Engineer: The target is an N-acetyltransferase family protein from Myxococcia, and the site spans helices and a stretch near its C-terminus.

Target sequence: MDADPAIRSATTADAAAITAIYAWYVENTVVTFEVDPVSAAEMARRIETVLAAHEWLVLERGSEMLGFAYASRFRERAAYAHATESTIYLRHGLEGQRLGGPLYAELARRTFARGYHHLVGAIALPNEPSVRLHERLGFQKAGHLVRIGYKLGRWVDVGNWQLERPQMR

Starting 80-residue minibinder: GDDDEDEKMDEKYRKLMLAAWAKAEKLLAEFEEKQEKGKKTQELEDALANRLTDVRLYAALGRDGEAKEFLKEAQEIIDR

Predicted structure:
């Protein structure tokens, strides 16, 4: 009987497992615009940077990491301080098992509880499963950048989906 | 196929989330009215935002019973 997946905060000790999940997307997809391999040491530094002000979560079944999600600074200028960029990856092969919703929902919940007001996800298009995940959780399309990226020999569109913290007008 | 089943499930949960969010929006409007008439604090506003976040996200996950409980908690905050 498989254990139920569990969500917890990452630590830098998770860097190797996170790197292993991420590396497949870096090498084989346009889902991330990272083009060069990311070392576990560099991933540990990224985790540490995120945790200083934001949430980085991992999804596990027993001792097996199934995915991760994190929020990060949206833009450097001070007026953006309440906005975050949100990121989620599942281990390749698990995308169809509906595991992303609980992980991404928990990221949003914790990010708003910290006082941030927005998550903005960037989606390399087309990617209907990711679009449906975002929209199911209440994200709304906020932008579309045509052929903004170049990877694996082709130009890639990026769409932005935004979730706003409940608040009075 | 399997993509069709996932698409139908995602659409089902999106509709449930939107229905729960519509109720949450009514509560936000009610709180806004009371804030103008009463002395609401940032703590109450933050508590309300947290509960309404839970309403939306739990409904999106198909956890309707929990979403309904969070709506009740949100109403209790407004009624203070």
């Amino acid at each position: 009987m498989d254990a139920d997946p569990a969500i917890r905060s990452a630590t830098t000790a998770d860097a190797a497992a996170i790197t292993a999940i991420y590396a497949w997307y870096v090498e084989n997809t346009v889902v991330t615009f990272e083009v060069d391999p990311v070392s576990a040491a560099e991933m540990a530094r990224r985790i540490e940077t995120v945790l200083a002000a934001h949430e980085w979560l991992v999804l596990e079944r027993g001792s097996e990491m199934l995915g991760f999600a994190y929020a990060s600074r949206f833009r450097e200028r001070a007026a953006y301080a309440h906005a975050t960029e949100s990121t989620i990856y599942l281990r390749h092969g698990l995308e169809g098992q509906r595991l992303g919703g609980p992980l991404y929902a928990e990221l949003a919940r914790r990010t708003f509880a910290r006082g941030y007001h927005h998550l903005v996800g960037a989606i390399a298009l087309p990617n209907e499963p990711s679009v449906r995940l975002h929209e199911r959780l209440g994200f709304q399309k906020a932008g579309h950048l045509v052929r903004i990226g170049y990877k694996l020999g082709r130009w890639v569109d990026v769409g932005n989906w935004q979730l706003e913290r409940p608040q009075m007008r | 196929g399997d993509d069709d089943e996932d698409e139908k499930m995602d659409e089902k949960y999106r509709k449930l989330m939107l229905a729960a969010w519509a109720k949450a929006e009514k509560l936000l409007a009610e709180f806004e009215e009371k804030q103008e008439k009463g002395k609401k604090t940032q703590e109450l506003e933050d508590a309300l935002a947290n509960r309404l976040t839970d309403v939306r996200l739990y409904a999106a996950l198909g956890r309707d019973g929990e979403a309904k409980e969070f709506l009740k908690e949100a109403q209790e905050i407004i009624d203070r």

Analyst: All structures and binding outcomes here are computed predictions, with no experimental measurement behind them. The binder starts with its first two helices against the target.

Engineer: What happens with asparagine in place of the binder's Asp79?

Analyst: Predicted binding is about the same. Neither side chain holds a target contact from this spot in helix 3, and the starting design remains the current lead.

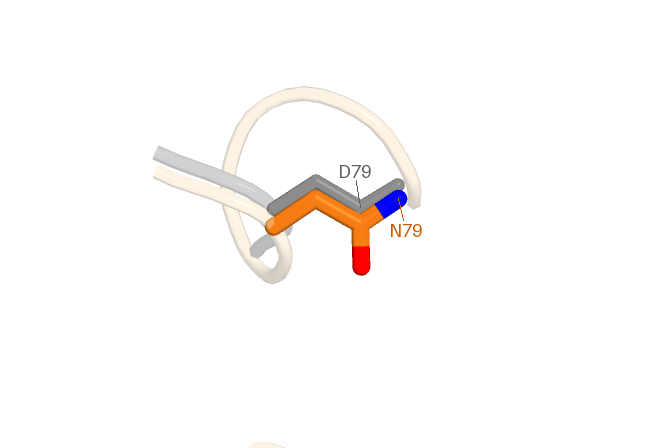
Asparagine (orange) in place of Asp79 (gray), with no target residue, otherwise blue, near enough to draw. Throughout, dashed lines are the polar contacts of just the one model drawn; only those that persist from model to model count as bonds in the text.

Engineer: And lysine in place of Glu7, arginine in place of Met17 and phenylalanine in place of Leu28?

Analyst: That mutant ranks far lower. The original helix 1 residues rest against target Arg132, Gly138 and Gln167, respectively. The mutant cannot be placed reliably, so the cause is unresolved.

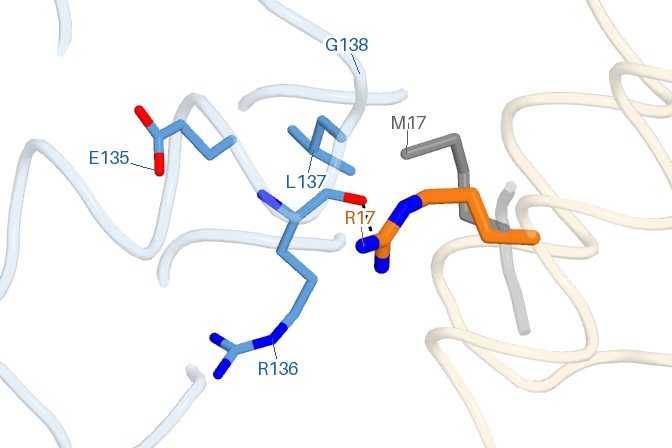
Arginine in place of Met17, with target Glu135 through Gly138.

Engineer: What about glutamate in place of Lys39, lysine in place of Glu73 and asparagine in place of Asp79?

Analyst: This is predicted to bind better and becomes the current lead. None of these positions steadily touches the target, but the binder shifts: its Leu48 meets target Met168, its Tyr58 hydrogen-bonds to target Arg109, and helix 1 leaves target Arg132. The benefit seems indirect.

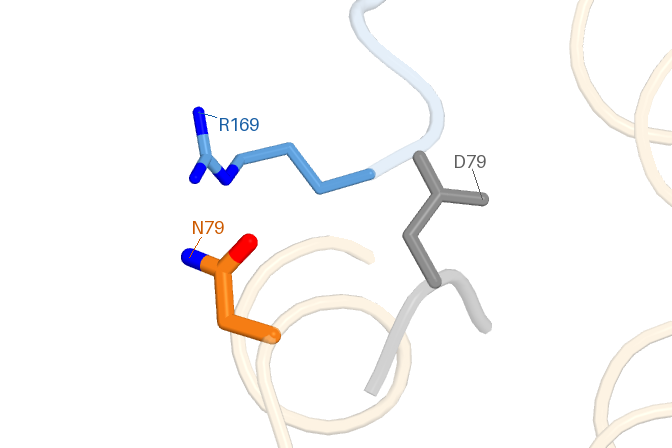
Asparagine in place of Asp79 near target Arg169, with the old binder laid onto the new pose.

Engineer: Phenylalanine in place of Met9, serine in place of Asp46 and histidine in place of Tyr58?

Analyst: Predicted binding is much weaker, with no dependable pose. In the current lead, these positions supply packing on target Arg98, a salt bridge to target Arg165 and the hydrogen bond to target Arg109. Losing any could matter.

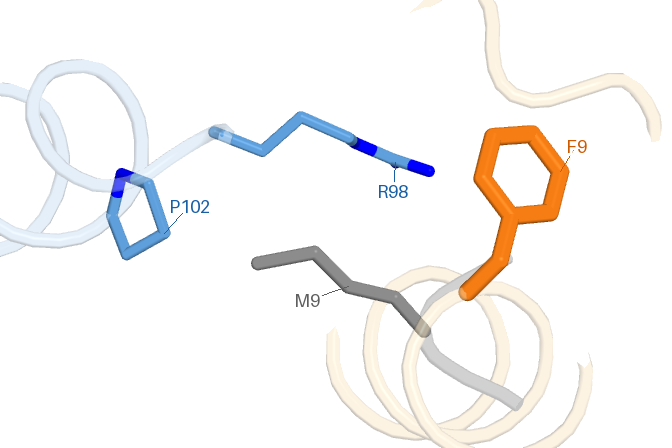
Phenylalanine in place of Met9, laid onto the earlier pose, with target Arg98 and Pro102.

Engineer: How about phenylalanine in place of Ala49, lysine in place of Asp54 and phenylalanine in place of Arg56?

Analyst: It comes out far behind in the prediction, and its placement is uncertain. Binder Ala49 fits against target Arg165 and Met168, where a ring may be too large. Lysine could repel target Arg109, the aspartate's salt-bridge partner. Binder Arg56 only grazes target Pro166.

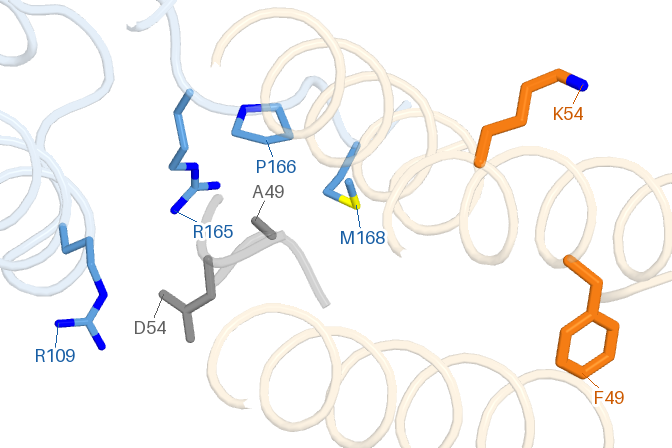
Phenylalanine in place of Ala49 and lysine in place of Asp54, laid onto the earlier pose, with target Arg109, Arg165 and Met168.

Engineer: Glutamine in place of Glu45?

Analyst: That is expected to be a stronger binder, and it is carried forward. This helix 2 position still lies against target Met168 and adds a hydrogen bond to the backbone of target Arg169. Unlike glutamate, glutamine can donate such a bond, which may explain the gain. Binder Lys8 also pairs with target Asp4.

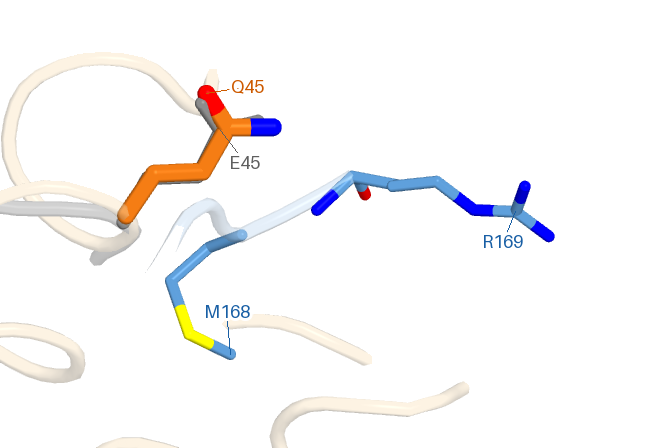
Glutamine in place of Glu45, with target Met168 and Arg169.

Engineer: Valine in place of both Glu5 and Leu57, with phenylalanine in place of Ile77?

Analyst: It ranks lower. Binder position 57 keeps target Ala105 but trades target Leu137 for Arg109, suggesting valine is too short to span that hydrophobic patch. Position 77 loses a faint touch on target Met168, while position 5 has no stable contact either way.

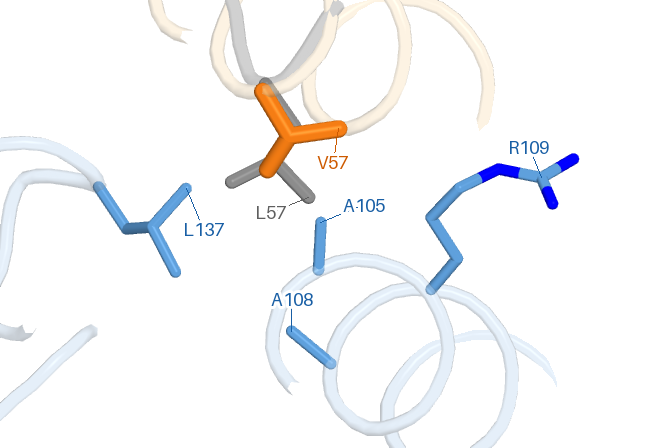
Valine in place of Leu57, with target Ala105, Arg109 and Leu137.

Engineer: What of tyrosine in place of Asp10, serine in place of Ala49 and glutamate in place of Ala60?

Analyst: The mutant is predicted to bind much worse and has no trustworthy pose. Tyrosine cannot keep the aspartate's salt bridge to target Arg98. The alanines sit against target Arg165, Met168 and Arg136, where polar replacements may fit poorly.

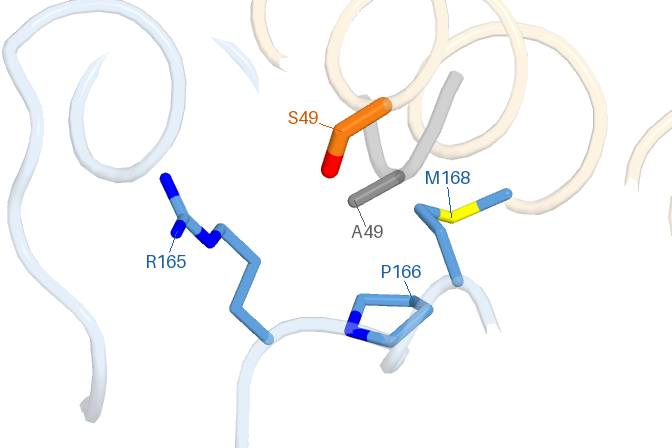
Serine in place of Ala49, with target Arg165, Pro166 and Met168.

Engineer: Aspartate in place of Glu5, serine in place of Asp10 and isoleucine in place of Gln45?

Analyst: Predicted binding is far weaker. The pose moves, and binder positions 6 and 10 both lose salt bridges to target Arg98. Isoleucine still meets target Met168 but drops the hydrogen bond to target Arg169. Position 5 stays free, so the lost polar contacts are plausible causes.

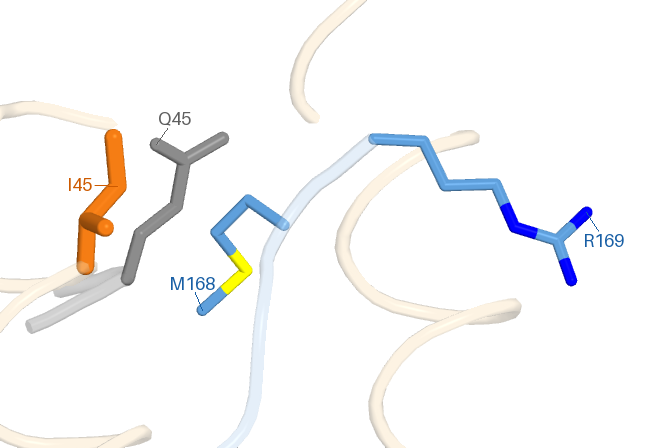
Isoleucine in place of Gln45, with target Met168 and Arg169.

Engineer: Leucine in place of both Lys40 and Asn50, plus arginine in place of Lys73?

Analyst: This mutant ranks higher and becomes the current lead. Binder Asn50 only brushes the target, whereas leucine settles against target Phe112 and Ala113. Covering that nonpolar patch probably helps, since the other two positions make no steady contact, though no mutant isolates it.

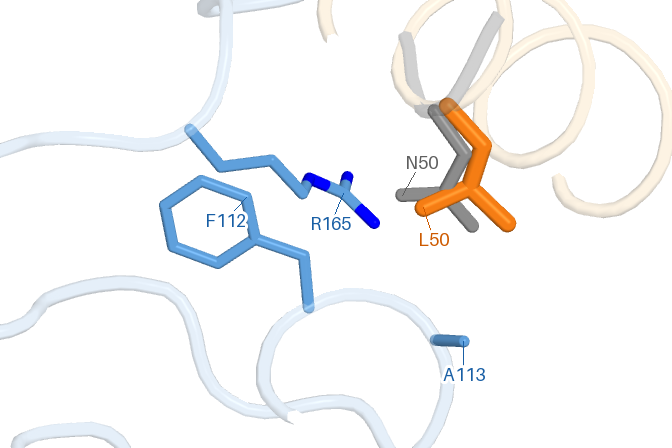
Leucine in place of Asn50, with target Phe112, Ala113 and Arg165.

Engineer: Tryptophan in place of Thr53?

Analyst: It is expected to be a much weaker binder. Threonine touches target Phe112, and tryptophan also reaches target Ala108, Arg109 and Pro166. However, binder Asp46 and Ala49 lose their hold on target Arg165. The bulky ring seems to gain contacts at its neighbors' expense.

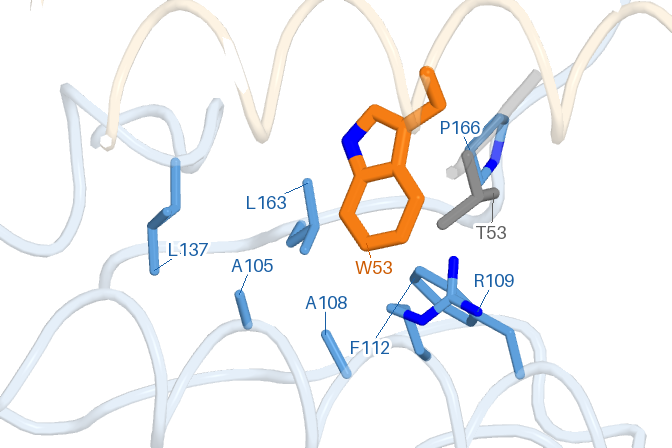
Tryptophan in place of Thr53, with target Ala108, Arg109, Phe112 and Pro166.

Engineer: And tryptophan in place of Asp10, glutamate in place of Ala60 and valine in place of Leu61?

Analyst: That comes out behind in the prediction. Glutamate leans on target Arg136, but position 10 loses its salt bridge to target Arg98. Leucine covers target Gly101, Pro102, Ala105 and Leu137, while the shorter valine reaches only the proline. Either loss could contribute.

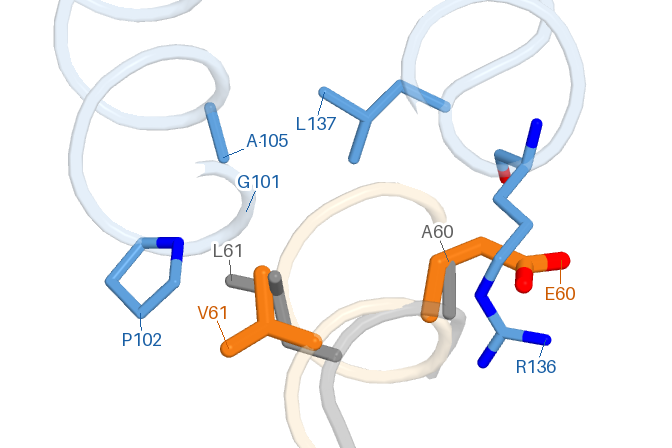
Valine in place of Leu61 and glutamate in place of Ala60, with target Pro102, Ala105, Arg136 and Leu137.

Engineer: Methionine in place of Gln45, alanine in place of Leu52 and tryptophan in place of Tyr58?

Analyst: It ranks far lower. The positions still touch target Met168, Pro166 and Arg109, respectively, but tyrosine's hydrogen bond to that arginine disappears, and binder Ala49 leaves target Arg165. Alanine may also fill less space against the proline.

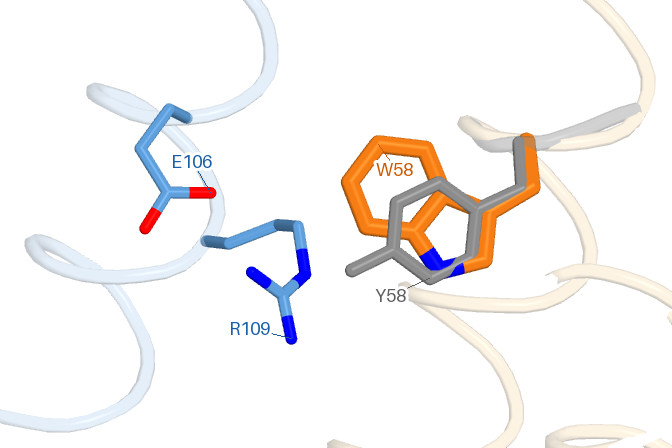
Tryptophan in place of Tyr58, with target Glu106 and Arg109.

Engineer: Alanine in place of Tyr13, glutamine in place of Phe31 and aspartate in place of Asn79?

Analyst: This is predicted to bind far worse, without a reliable pose. Binder Tyr13 lies on target Pro102, while the other two skim target Met168 and Arg169. Removing two aromatic rings might weaken the interface or the binder's fold.

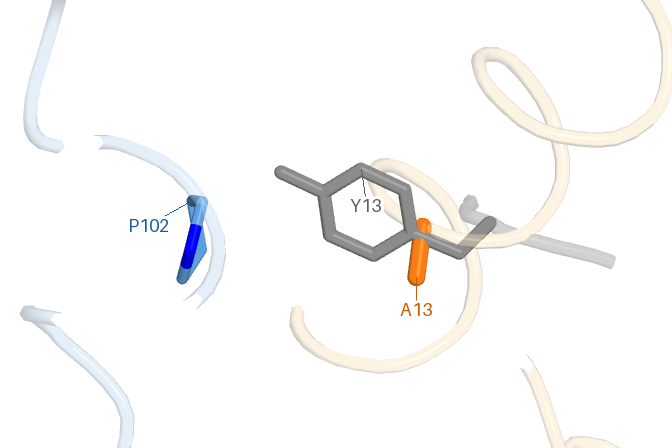
Alanine in place of Tyr13, laid onto the earlier pose, with target Pro102.

Engineer: What about aspartate in place of Phe31, alone?

Analyst: Predicted binding is much weaker. Only a glancing contact with target Met168 is lost, which hardly explains it. Perhaps the ring supports the binder's own helix packing, which a small, charged residue would do poorly.

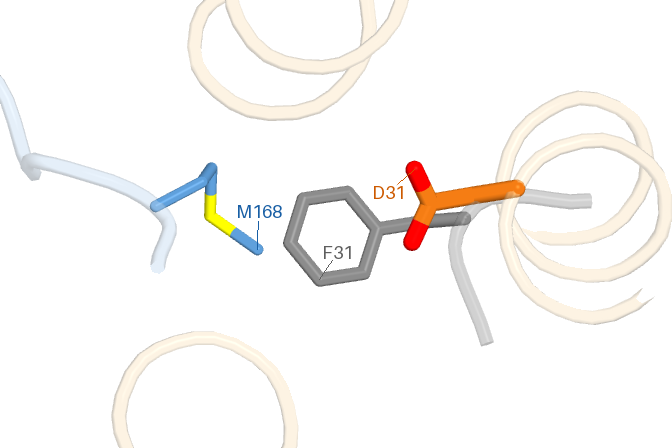
Aspartate in place of Phe31, with target Met168.

Engineer: Glutamate in place of Asp46, alanine in place of Leu57 and aspartate in place of Asn79?

Analyst: The mutant comes out far behind in the prediction, with no clear placement. Alanine probably cannot span target Ala105 and Leu137 as leucine does. Glutamate keeps the charge that pairs with target Arg165, but its extra length may spoil the geometry.

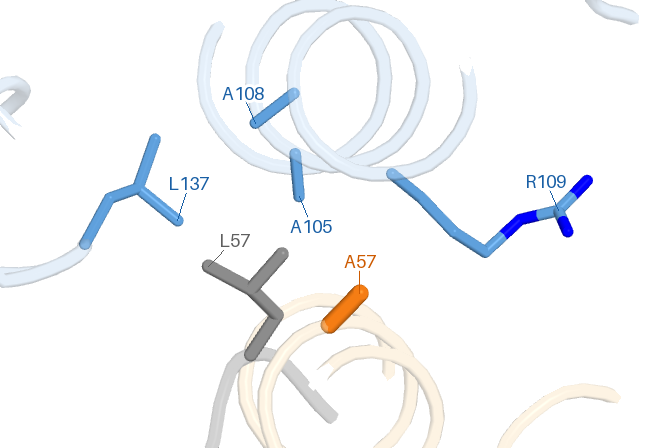
Alanine in place of Leu57, with target Ala105 and Leu137.

Engineer: And aspartate in place of Asn79 by itself?

Analyst: It ranks about level, so the current lead stays. A light touch on target Arg169 becomes a salt bridge without evident benefit. The large drops in the previous two mutants carrying this substitution therefore probably stem from their other changes.

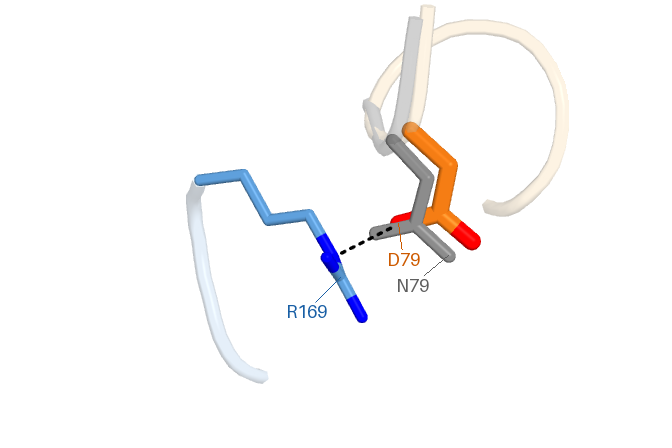
Aspartate in place of Asn79, with target Arg169.

Engineer: Leucine in place of Met9, histidine in place of Tyr13 and tyrosine in place of Leu50?

Analyst: That is expected to be a far weaker binder. Histidine still touches target Pro102, but position 9 loses that proline, and position 50 keeps target Ala113 while losing target Phe112. Reduced nonpolar packing in both helices may be responsible.

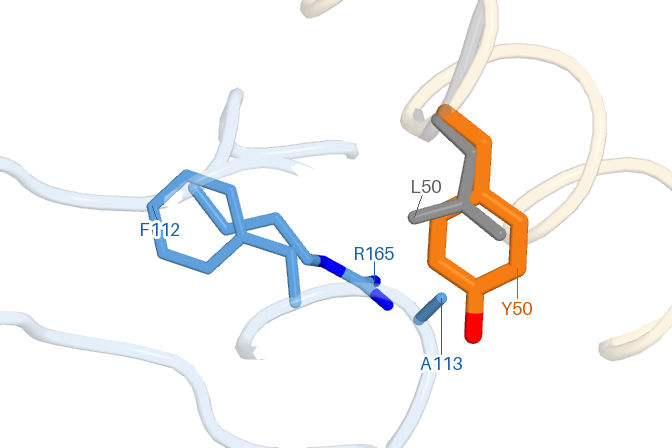
Tyrosine in place of Leu50, with target Phe112, Ala113 and Arg165.

Engineer: Which design is best overall?

Analyst: The current lead, carrying Glu39, Leu40, Gln45, Leu50, Arg73 and Asn79. It ranks far higher than the start, and its interface is predicted with confidence.

Its sequence: GDDDEDEKMDEKYRKLMLAAWAKAEKLLAEFEEKQEKGELTQELQDALALRLTDVRLYAALGRDGEAKEFLKRAQEIINR

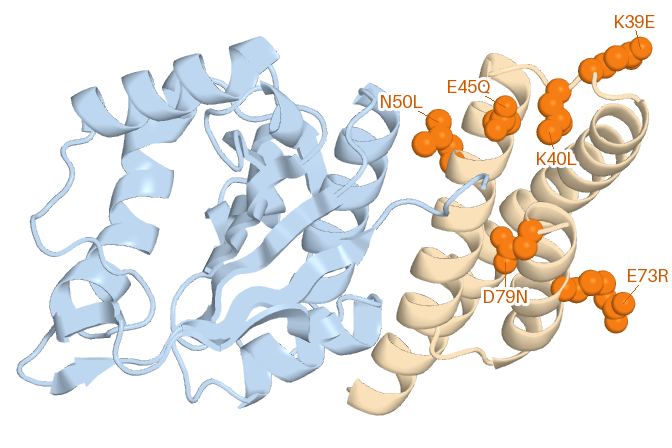
The final complex, with the target pale blue, the binder pale orange and side chains that differ from the start as orange spheres.

Engineer: So what does this target want from a binder?

Analyst: The predictions favor well-fitted nonpolar side chains along binder helix 2: Leu50 on target Phe112 and Ala113, Leu52 on target Pro166, and Leu57 and Leu61 across target Ala105 and Leu137. They favor small residues at binder positions 49 and 53, and glutamine at 45 beside target Met168.

Around that core, they favor partners for the target's arginines: binder Asp6 and Asp10 for Arg98, binder Asp46 for Arg165, and binder Asp54 and Tyr58 for Arg109. Binder Met9 and Tyr13 cover target Pro102.

The clearest things to avoid are tryptophan at binder position 53 and aspartate at 31, each very costly alone in the predictions. Shortening the interface leucines or removing the arginines' partners also looks unfavorable, though that evidence comes from combined substitutions.